# Fitting a nanobody to an acidic patch on a DUF2141 protein

A loop glutamate stood at the heart of this site, with side chains from the nanobody's framework and all three CDRs gathered around it. It belonged to an acidic patch on the target, a DUF2141 domain-containing protein from Alteromonadales.

Target sequence: MNKLQGLMFASMTLMATAAVADEGHELTVVVTGVSSAEGNIRAVLCQEDEQFPNVCEIRQVVPAAEGTVKIVFPDIPAGEYAFAAFHDANDDQRLNFSQNGMPAEGLIFSQDAMGRMGPPNFQDSAFELTDDQRILAAARYFE

Starting nanobody: DVQLQASGGGSVQAGGSLRLSCVASQNLSIFSALGWYRQVPGSQRERVALIYGDDTLYAGSVEGRFTISRDNAKNSIYLQMNNLKPEDSAVYYCRAYRGRIYWGQGTQVTVSS

This is the structural model for those sequences.
């Protein structure tokens, strides 16, 4: 008459809704060595499947301050990321270059990464975000 | 605040097509990025497609088959999914970015062989 004896296994279908609530973490990047308070610091937080450092979804813009600037990225899923930023001192929203092809504005990369023949790649800058976290990155200025 | 409402999921046979829609409660121009993500149970959500400015990015597994688009007048983004495969079965989410991440509710896509 009743075939509900195996009903306890049927309850396991609820696992399909274990749509993991997106547990986000706060990342604070402490940028040191900022040369002036002019303009803004424009930052990206990229994943490997994006186009580091130019085409990435997660961004922040904060006012520049001489010395140290904190950049906060709220609610970021756990994973591997790379951070890049530039000090947009003239506030034109572009990374400017000097006549010799060197960056004309301060650059910041996570892991204080340096490229060998250009900007660092994602792997050189990569770090893991697993919980609320603070990282340091130094601004570097070129002539 | 920001609300995103996704729709258009369903069941389809392999080789078929679906079009997902996501309606935002605010003008799309306030977002610096708009995209679609998908999740298979037991895995993290993965990016399927992203609009950032004039640029678009696609996951390699969907490139050439899926097209993301937007209609600013309707505050909507779309995902046209062609030549669907069983491995495309997932819950699909729209996502928008403005200083933080905003998620839509998921819509189930099921592709049977």

All structures and binding changes described here were computed, with nothing measured at the bench. Numbering is sequential along each chain and follows no antibody scheme.

That glutamate, Glu57, formed a salt bridge with the binder's Arg95 and a hydrogen bond with its Tyr37, while binder residues Ala33, Leu50 and Tyr97 packed around it.

## Variant 1: Leu57 to Asn

The binder's Leu57, in CDR2, rested against target Glu50, Gln51 and Val55. With Asn in its place, predicted affinity was essentially unchanged, and the starting design remained the current lead. Asn hydrogen-bonded to the backbone of target Asp49, perhaps offsetting the lost packing.

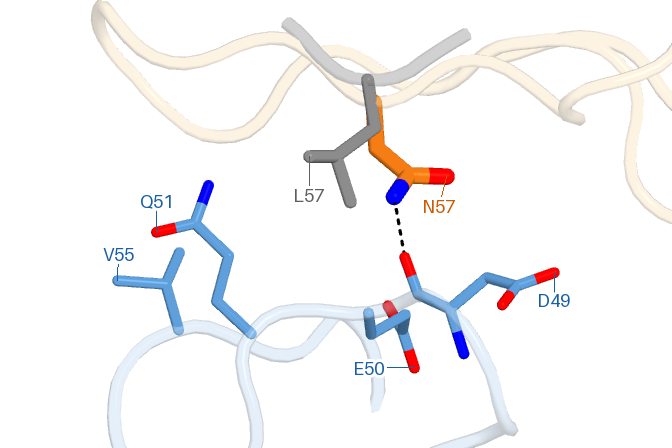
Binder Leu57 (gray) to Asn (orange), with target Asp49, Glu50, Gln51 and Val55 in blue. The close-ups each come from a single predicted structure, whose polar contacts are dashed; the text follows the consensus of the predictions, so the two can differ.

## Variant 2: Arg100 to Asn

Arg100 in CDR3, which formed a salt bridge with target Asp75, became Asn. This was predicted to weaken binding severely, and no reliable model of the complex emerged. A short, neutral side chain probably could not replace the charge pair.

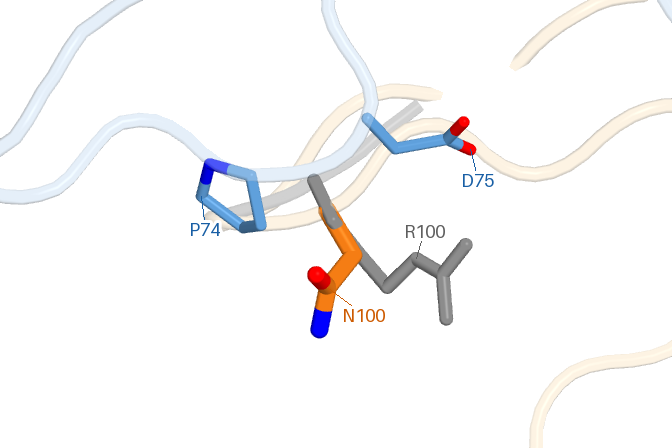
Arg100 to Asn, beside target Pro74 and Asp75.

## Variant 3: Tyr97 to Trp

Tyr97 in CDR3 lay along target Glu57, Ile58 and Arg59 and hydrogen-bonded to the Arg59 backbone. Changing it to Trp was predicted to improve binding, making this variant the current lead. Trp kept those contacts and also reached target Ile76, so its larger ring likely covered more nonpolar surface.

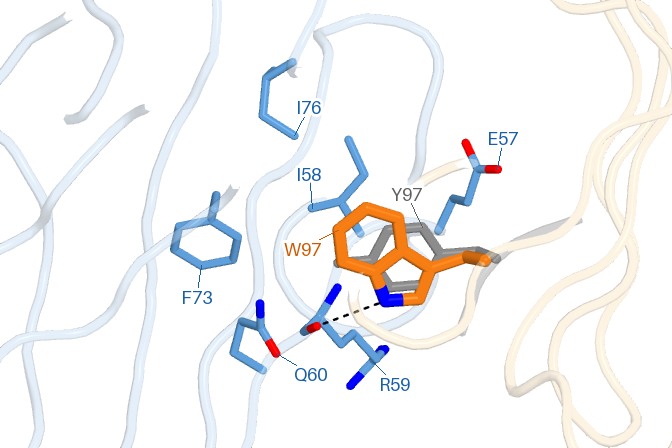
Tyr97 to Trp, with target Glu57, Ile58, Arg59 and Ile76.

## Variant 4: Ile101 to Phe

Further along CDR3, Ile101 touched target Pro77. Predicted affinity was higher with Phe, and the mutation was carried forward. The ring settled against target Ile58 instead, possibly extending the nonpolar contact made by binder Trp97. Binder Tyr52 and Arg47 also changed contacts, so the cause may not have been purely local.

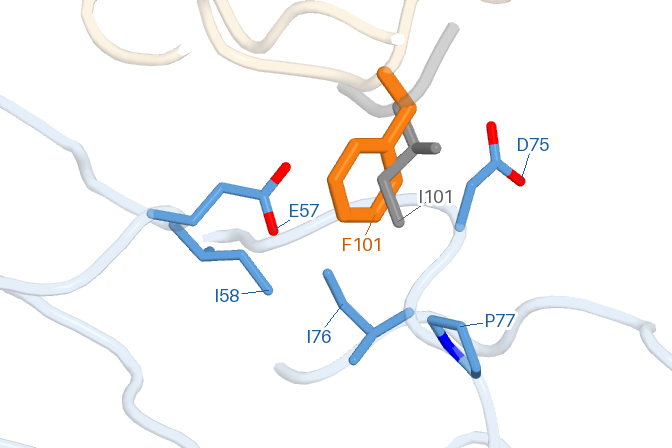
Ile101 to Phe, near target Ile58, Asp75 and Pro77.

## Variant 5: Tyr52 to Leu

Tyr52 in CDR2, now lying over target Val55, Cys56 and Glu57, became Leu. Predicted affinity stayed about level, so Tyr was retained. Leu touched target Val55, Cys56 and Arg59, while binder Arg47 gained salt bridges to target Glu50 and Glu57. An aromatic ring therefore seemed dispensable here.

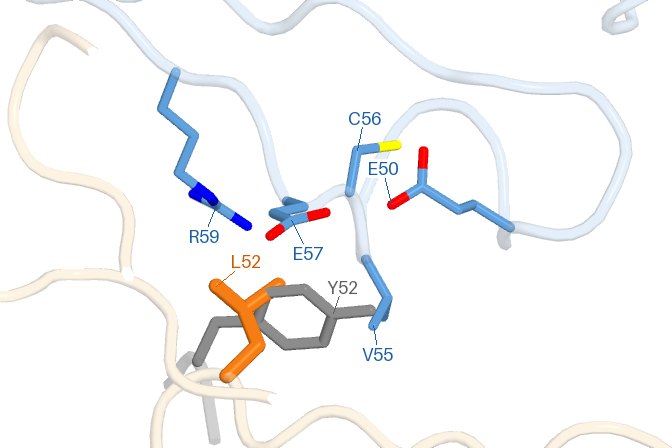
Tyr52 to Leu, with target Val55, Cys56, Glu57 and Arg59.

## Variant 6: Arg95 to Tyr

Tyr replaced Arg95, the CDR3 residue that paired with target Glu57. Predicted affinity was far lower, and the nanobody could no longer be placed on the target with confidence. Enclosing a carboxylate without a countercharge is costly, which probably explained the loss.

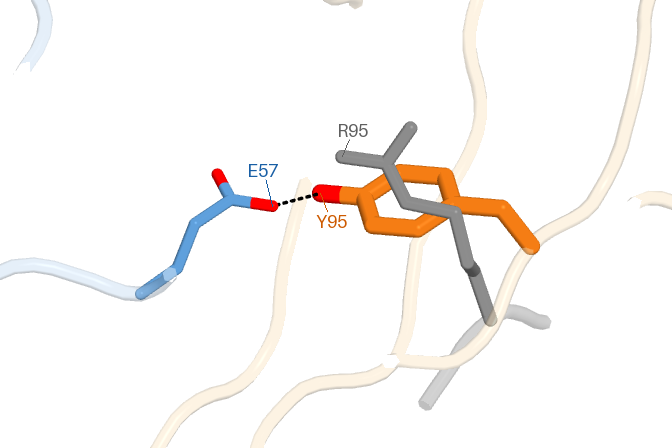
Arg95 to Tyr, beside target Glu57.

## Variant 7: Ala33 to Asn

Ala33 in CDR1 sat against target Glu57. Mutation to Asn was predicted to impair binding. Asn kept that contact and added a hydrogen bond to the glutamate's backbone, but the nanobody shifted and its Tyr52 lost packing against target Val55, Cys56 and Glu57. There may have been too little room for the larger side chain.

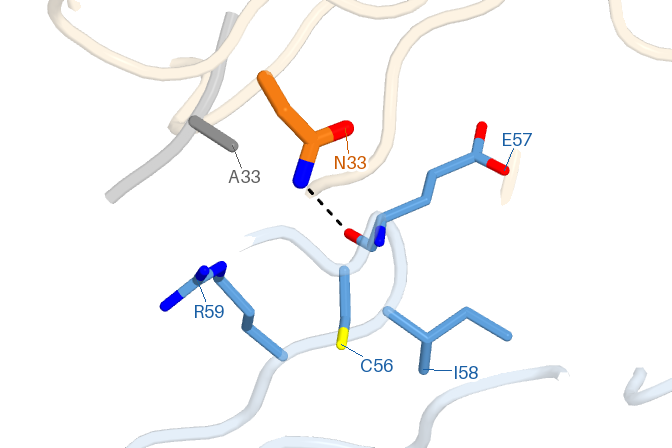
Ala33 to Asn, with target Cys56 through Arg59.

## Variant 8: Leu57 to Ala

In the current lead, binder Leu57 only grazed target Asp49 and Glu50. Trimming it to Ala was predicted to diminish binding. Ala made no consistent contact with the target, suggesting that even light coverage of this loop had some value.

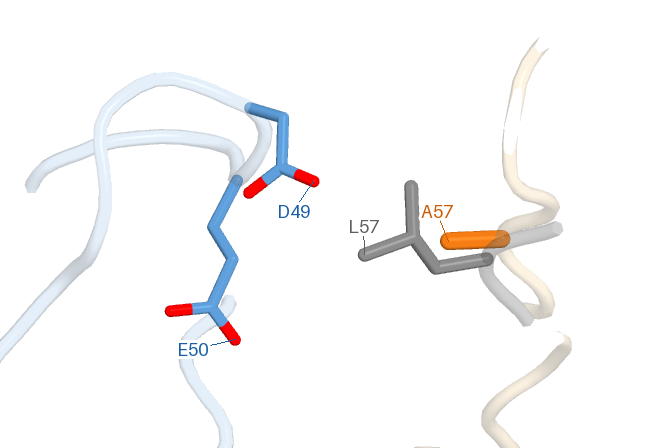
Leu57 to Ala, near target Asp49 and Glu50.

## Variant 9: Phe101 to Leu

Binder Phe101, which leaned on target Ile58, was changed to Leu. Predicted affinity was lower. Leu touched target Pro77, as Ile had, and binder Arg100 regained its salt bridge with target Asp75. These contacts apparently did not make up for removing the ring from target Ile58.

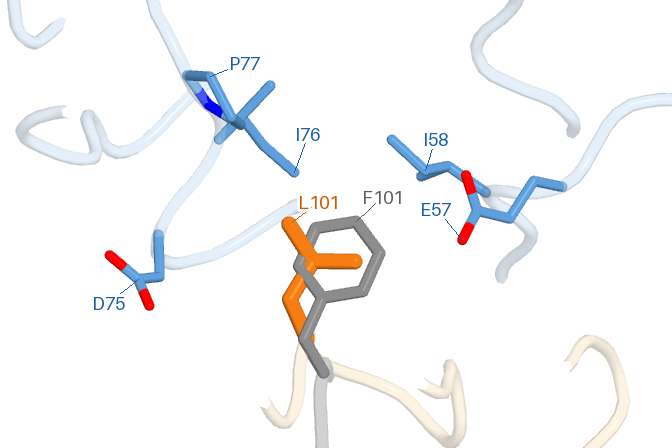
Phe101 to Leu, with target Ile58, Asp75 and Pro77.

## Variant 10: Leu57 to Asp

Asp replaced binder Leu57 at the fringe of target Asp49 and Glu50. The mutation was predicted to weaken binding greatly. Asp only brushed target Asp49 and Gln51, and binder Arg47 lost its hydrogen bond to target Gln47. Because the similarly sized Asn had been tolerated in the starting design, repulsion from the acidic loop was the likely cause.

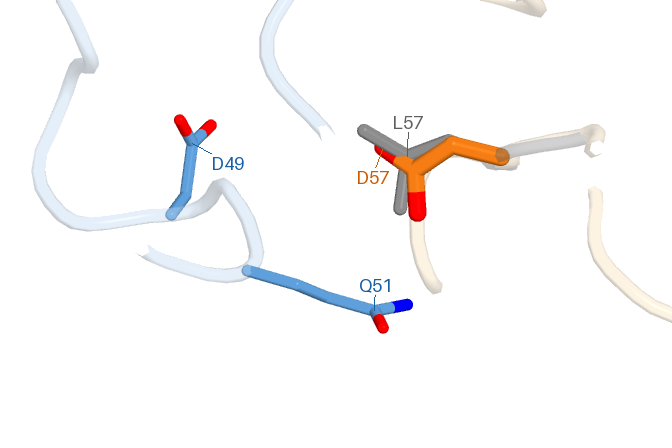
Leu57 to Asp, with the old binder overlaid on the new pose near target Asp49 and Gln51.

## Variant 11: Phe101 to Trp

The binder's Phe101, in contact with target Ile58, was enlarged to Trp. Predicted affinity was much lower. Yet Trp packed against target Glu57, Ile58 and Asp75 and hydrogen-bonded to the Asp75 backbone. The contacts did not explain this result, a reminder that touching more residues need not mean a better fit.

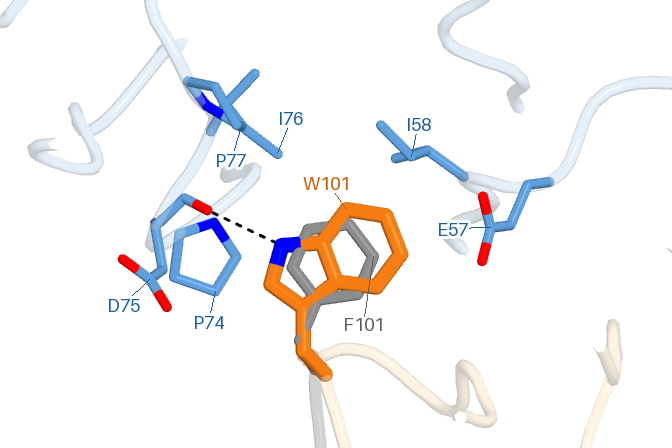
Phe101 to Trp, among target Glu57, Ile58, Asp75 and Pro77.

## Variant 12: Tyr52 to Phe

Binder Tyr52 covered target Val55, Cys56 and Glu57, and mutation to Phe removed only its hydroxyl. This was predicted to impair binding. Phe kept the first two contacts but lost the glutamate. Leu had lost it too without penalty, so that alone was an incomplete explanation.

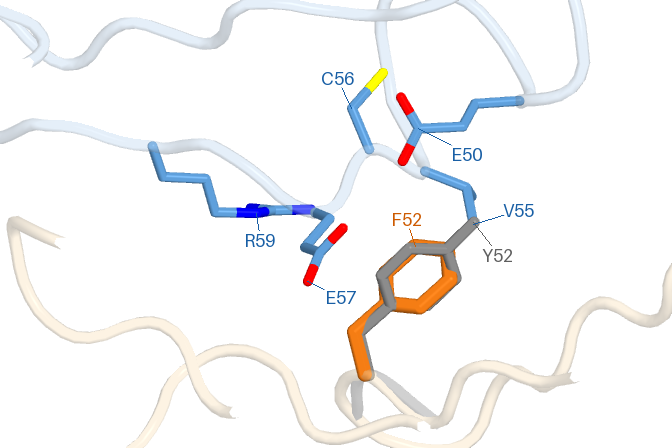
Tyr52 to Phe, beside target Val55, Cys56 and Glu57.

## Variant 13: Tyr52 to Ile

The same Tyr52, over target Val55, Cys56 and Glu57, next became Ile. The mutation was predicted to boost binding and joined the current lead. Ile preserved all these contacts, while binder Arg47 regained its salt bridge with target Glu50 and binder Leu57 met target Gln51. Its compact, beta-branched shape may have let its neighbors settle closer without giving up the central glutamate.

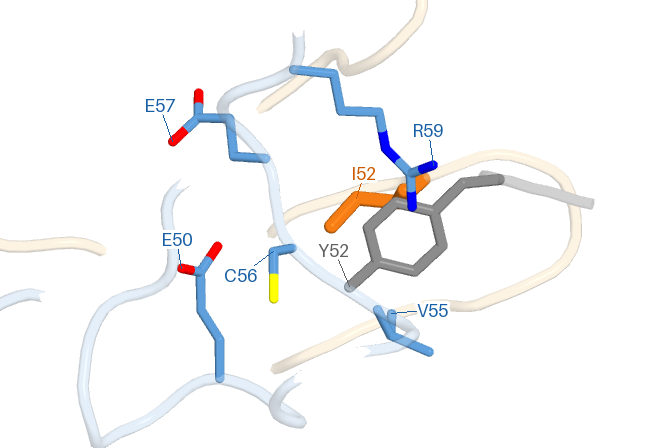
Tyr52 to Ile, with target Glu50, Val55, Cys56 and Glu57.

## Variant 14: Ala33 to Pro

Pro replaced binder Ala33, whose methyl group lay beside target Glu57. This was predicted to diminish binding sharply. Pro touched target Glu57 and Arg59, but binder Ile52 lost contact with the glutamate. As with Asn, extra bulk seemed to disturb position 52, and proline's constrained backbone may have added to the cost.

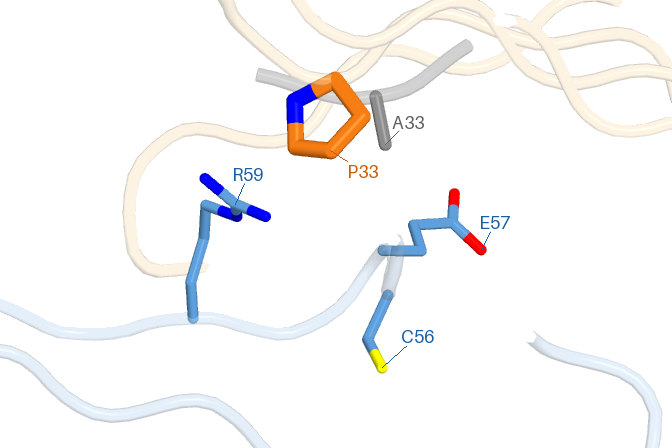
Ala33 to Pro, near target Cys56, Glu57 and Arg59.

## Variant 15: Phe101 to Lys

Binder Phe101 by now contacted target Glu57, Ile58 and Asp75. With Lys there, predicted affinity was lower. Lys touched only the aspartate, hydrogen-bonding to its backbone without forming a salt bridge, and binder Trp97 lost packing against target Arg59. A flexible, charged chain was probably a poor substitute for the nonpolar ring.

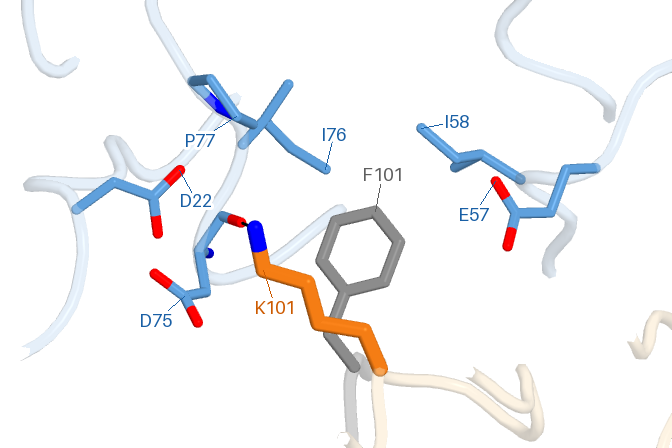
Phe101 to Lys, with target Asp22, Glu57, Ile58 and Asp75.

## Variant 16: Phe101 to Ile

Binder Phe101, still against target Glu57, Ile58 and Asp75, was returned to the original Ile. Predicted affinity hardly moved, and Phe stayed. Ile went back to target Pro77, and binder Arg100 again paired with target Asp75. The earlier advantage of Phe may thus have depended on position 52, which had since changed. Leu had made similar contacts and fared worse, a difference those contacts left unexplained.

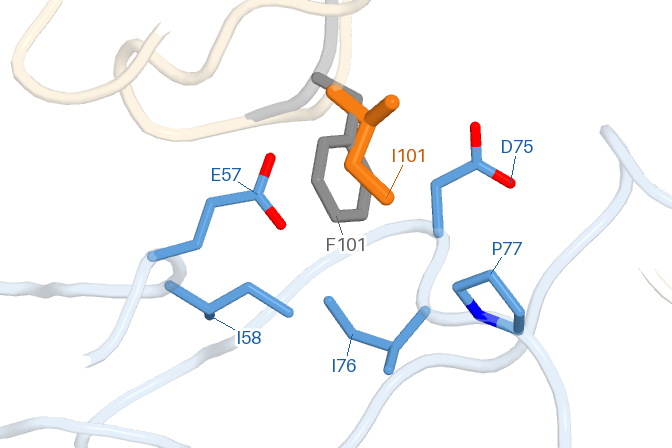
Phe101 to Ile, near target Ile58, Asp75 and Pro77.

## The design with Tyr52 to Ile, Tyr97 to Trp and Ile101 to Phe

Variant 13, carrying these three mutations, was the best overall. Its predicted affinity was far higher than that of the starting nanobody, although confidence in the modelled interface was only moderate.

Final nanobody: DVQLQASGGGSVQAGGSLRLSCVASQNLSIFSALGWYRQVPGSQRERVALIIGDDTLYAGSVEGRFTISRDNAKNSIYLQMNNLKPEDSAVYYCRAWRGRFYWGQGTQVTVSS

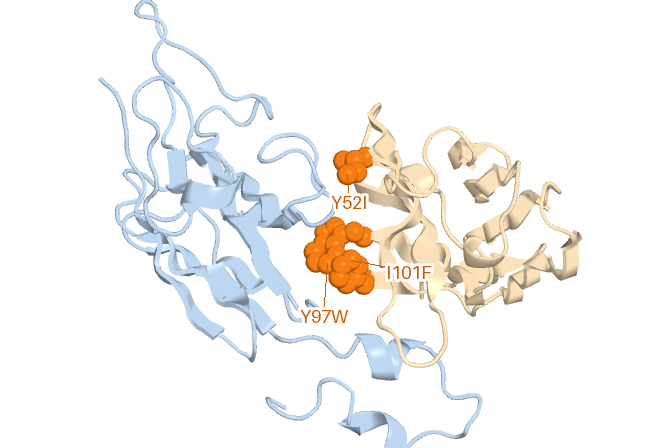
The final complex, with the target pale blue, the binder pale orange and the mutated side chains Ile52, Trp97 and Phe101 as orange spheres.

## What the predictions favored

The predictions favored a binder that enclosed target Glu57, with Arg95 supplying the countercharge, Tyr37 a hydrogen bond, and a small Ala at position 33 leaving room. Framework Arg45 and Arg47 paired with other target acids, though neither was varied. Binder Arg100 mattered in the starting design, but its salt bridge was absent from the final model.

Around that charged center, the favored binder side chains were largely nonpolar: Trp97 over target Ile58 and Ile76, Ile52 over target Val55 and Cys56, and Phe at position 101, where Ile did about as well in the final design. Binder position 57 accepted a neutral, medium-sized Leu or Asn.

The binder changes to avoid were removing Arg95, replacing Arg100 with Asn, enlarging Ala33, putting Phe at 52, using Ala or especially Asp at 57, and placing Leu, Lys or especially Trp at 101.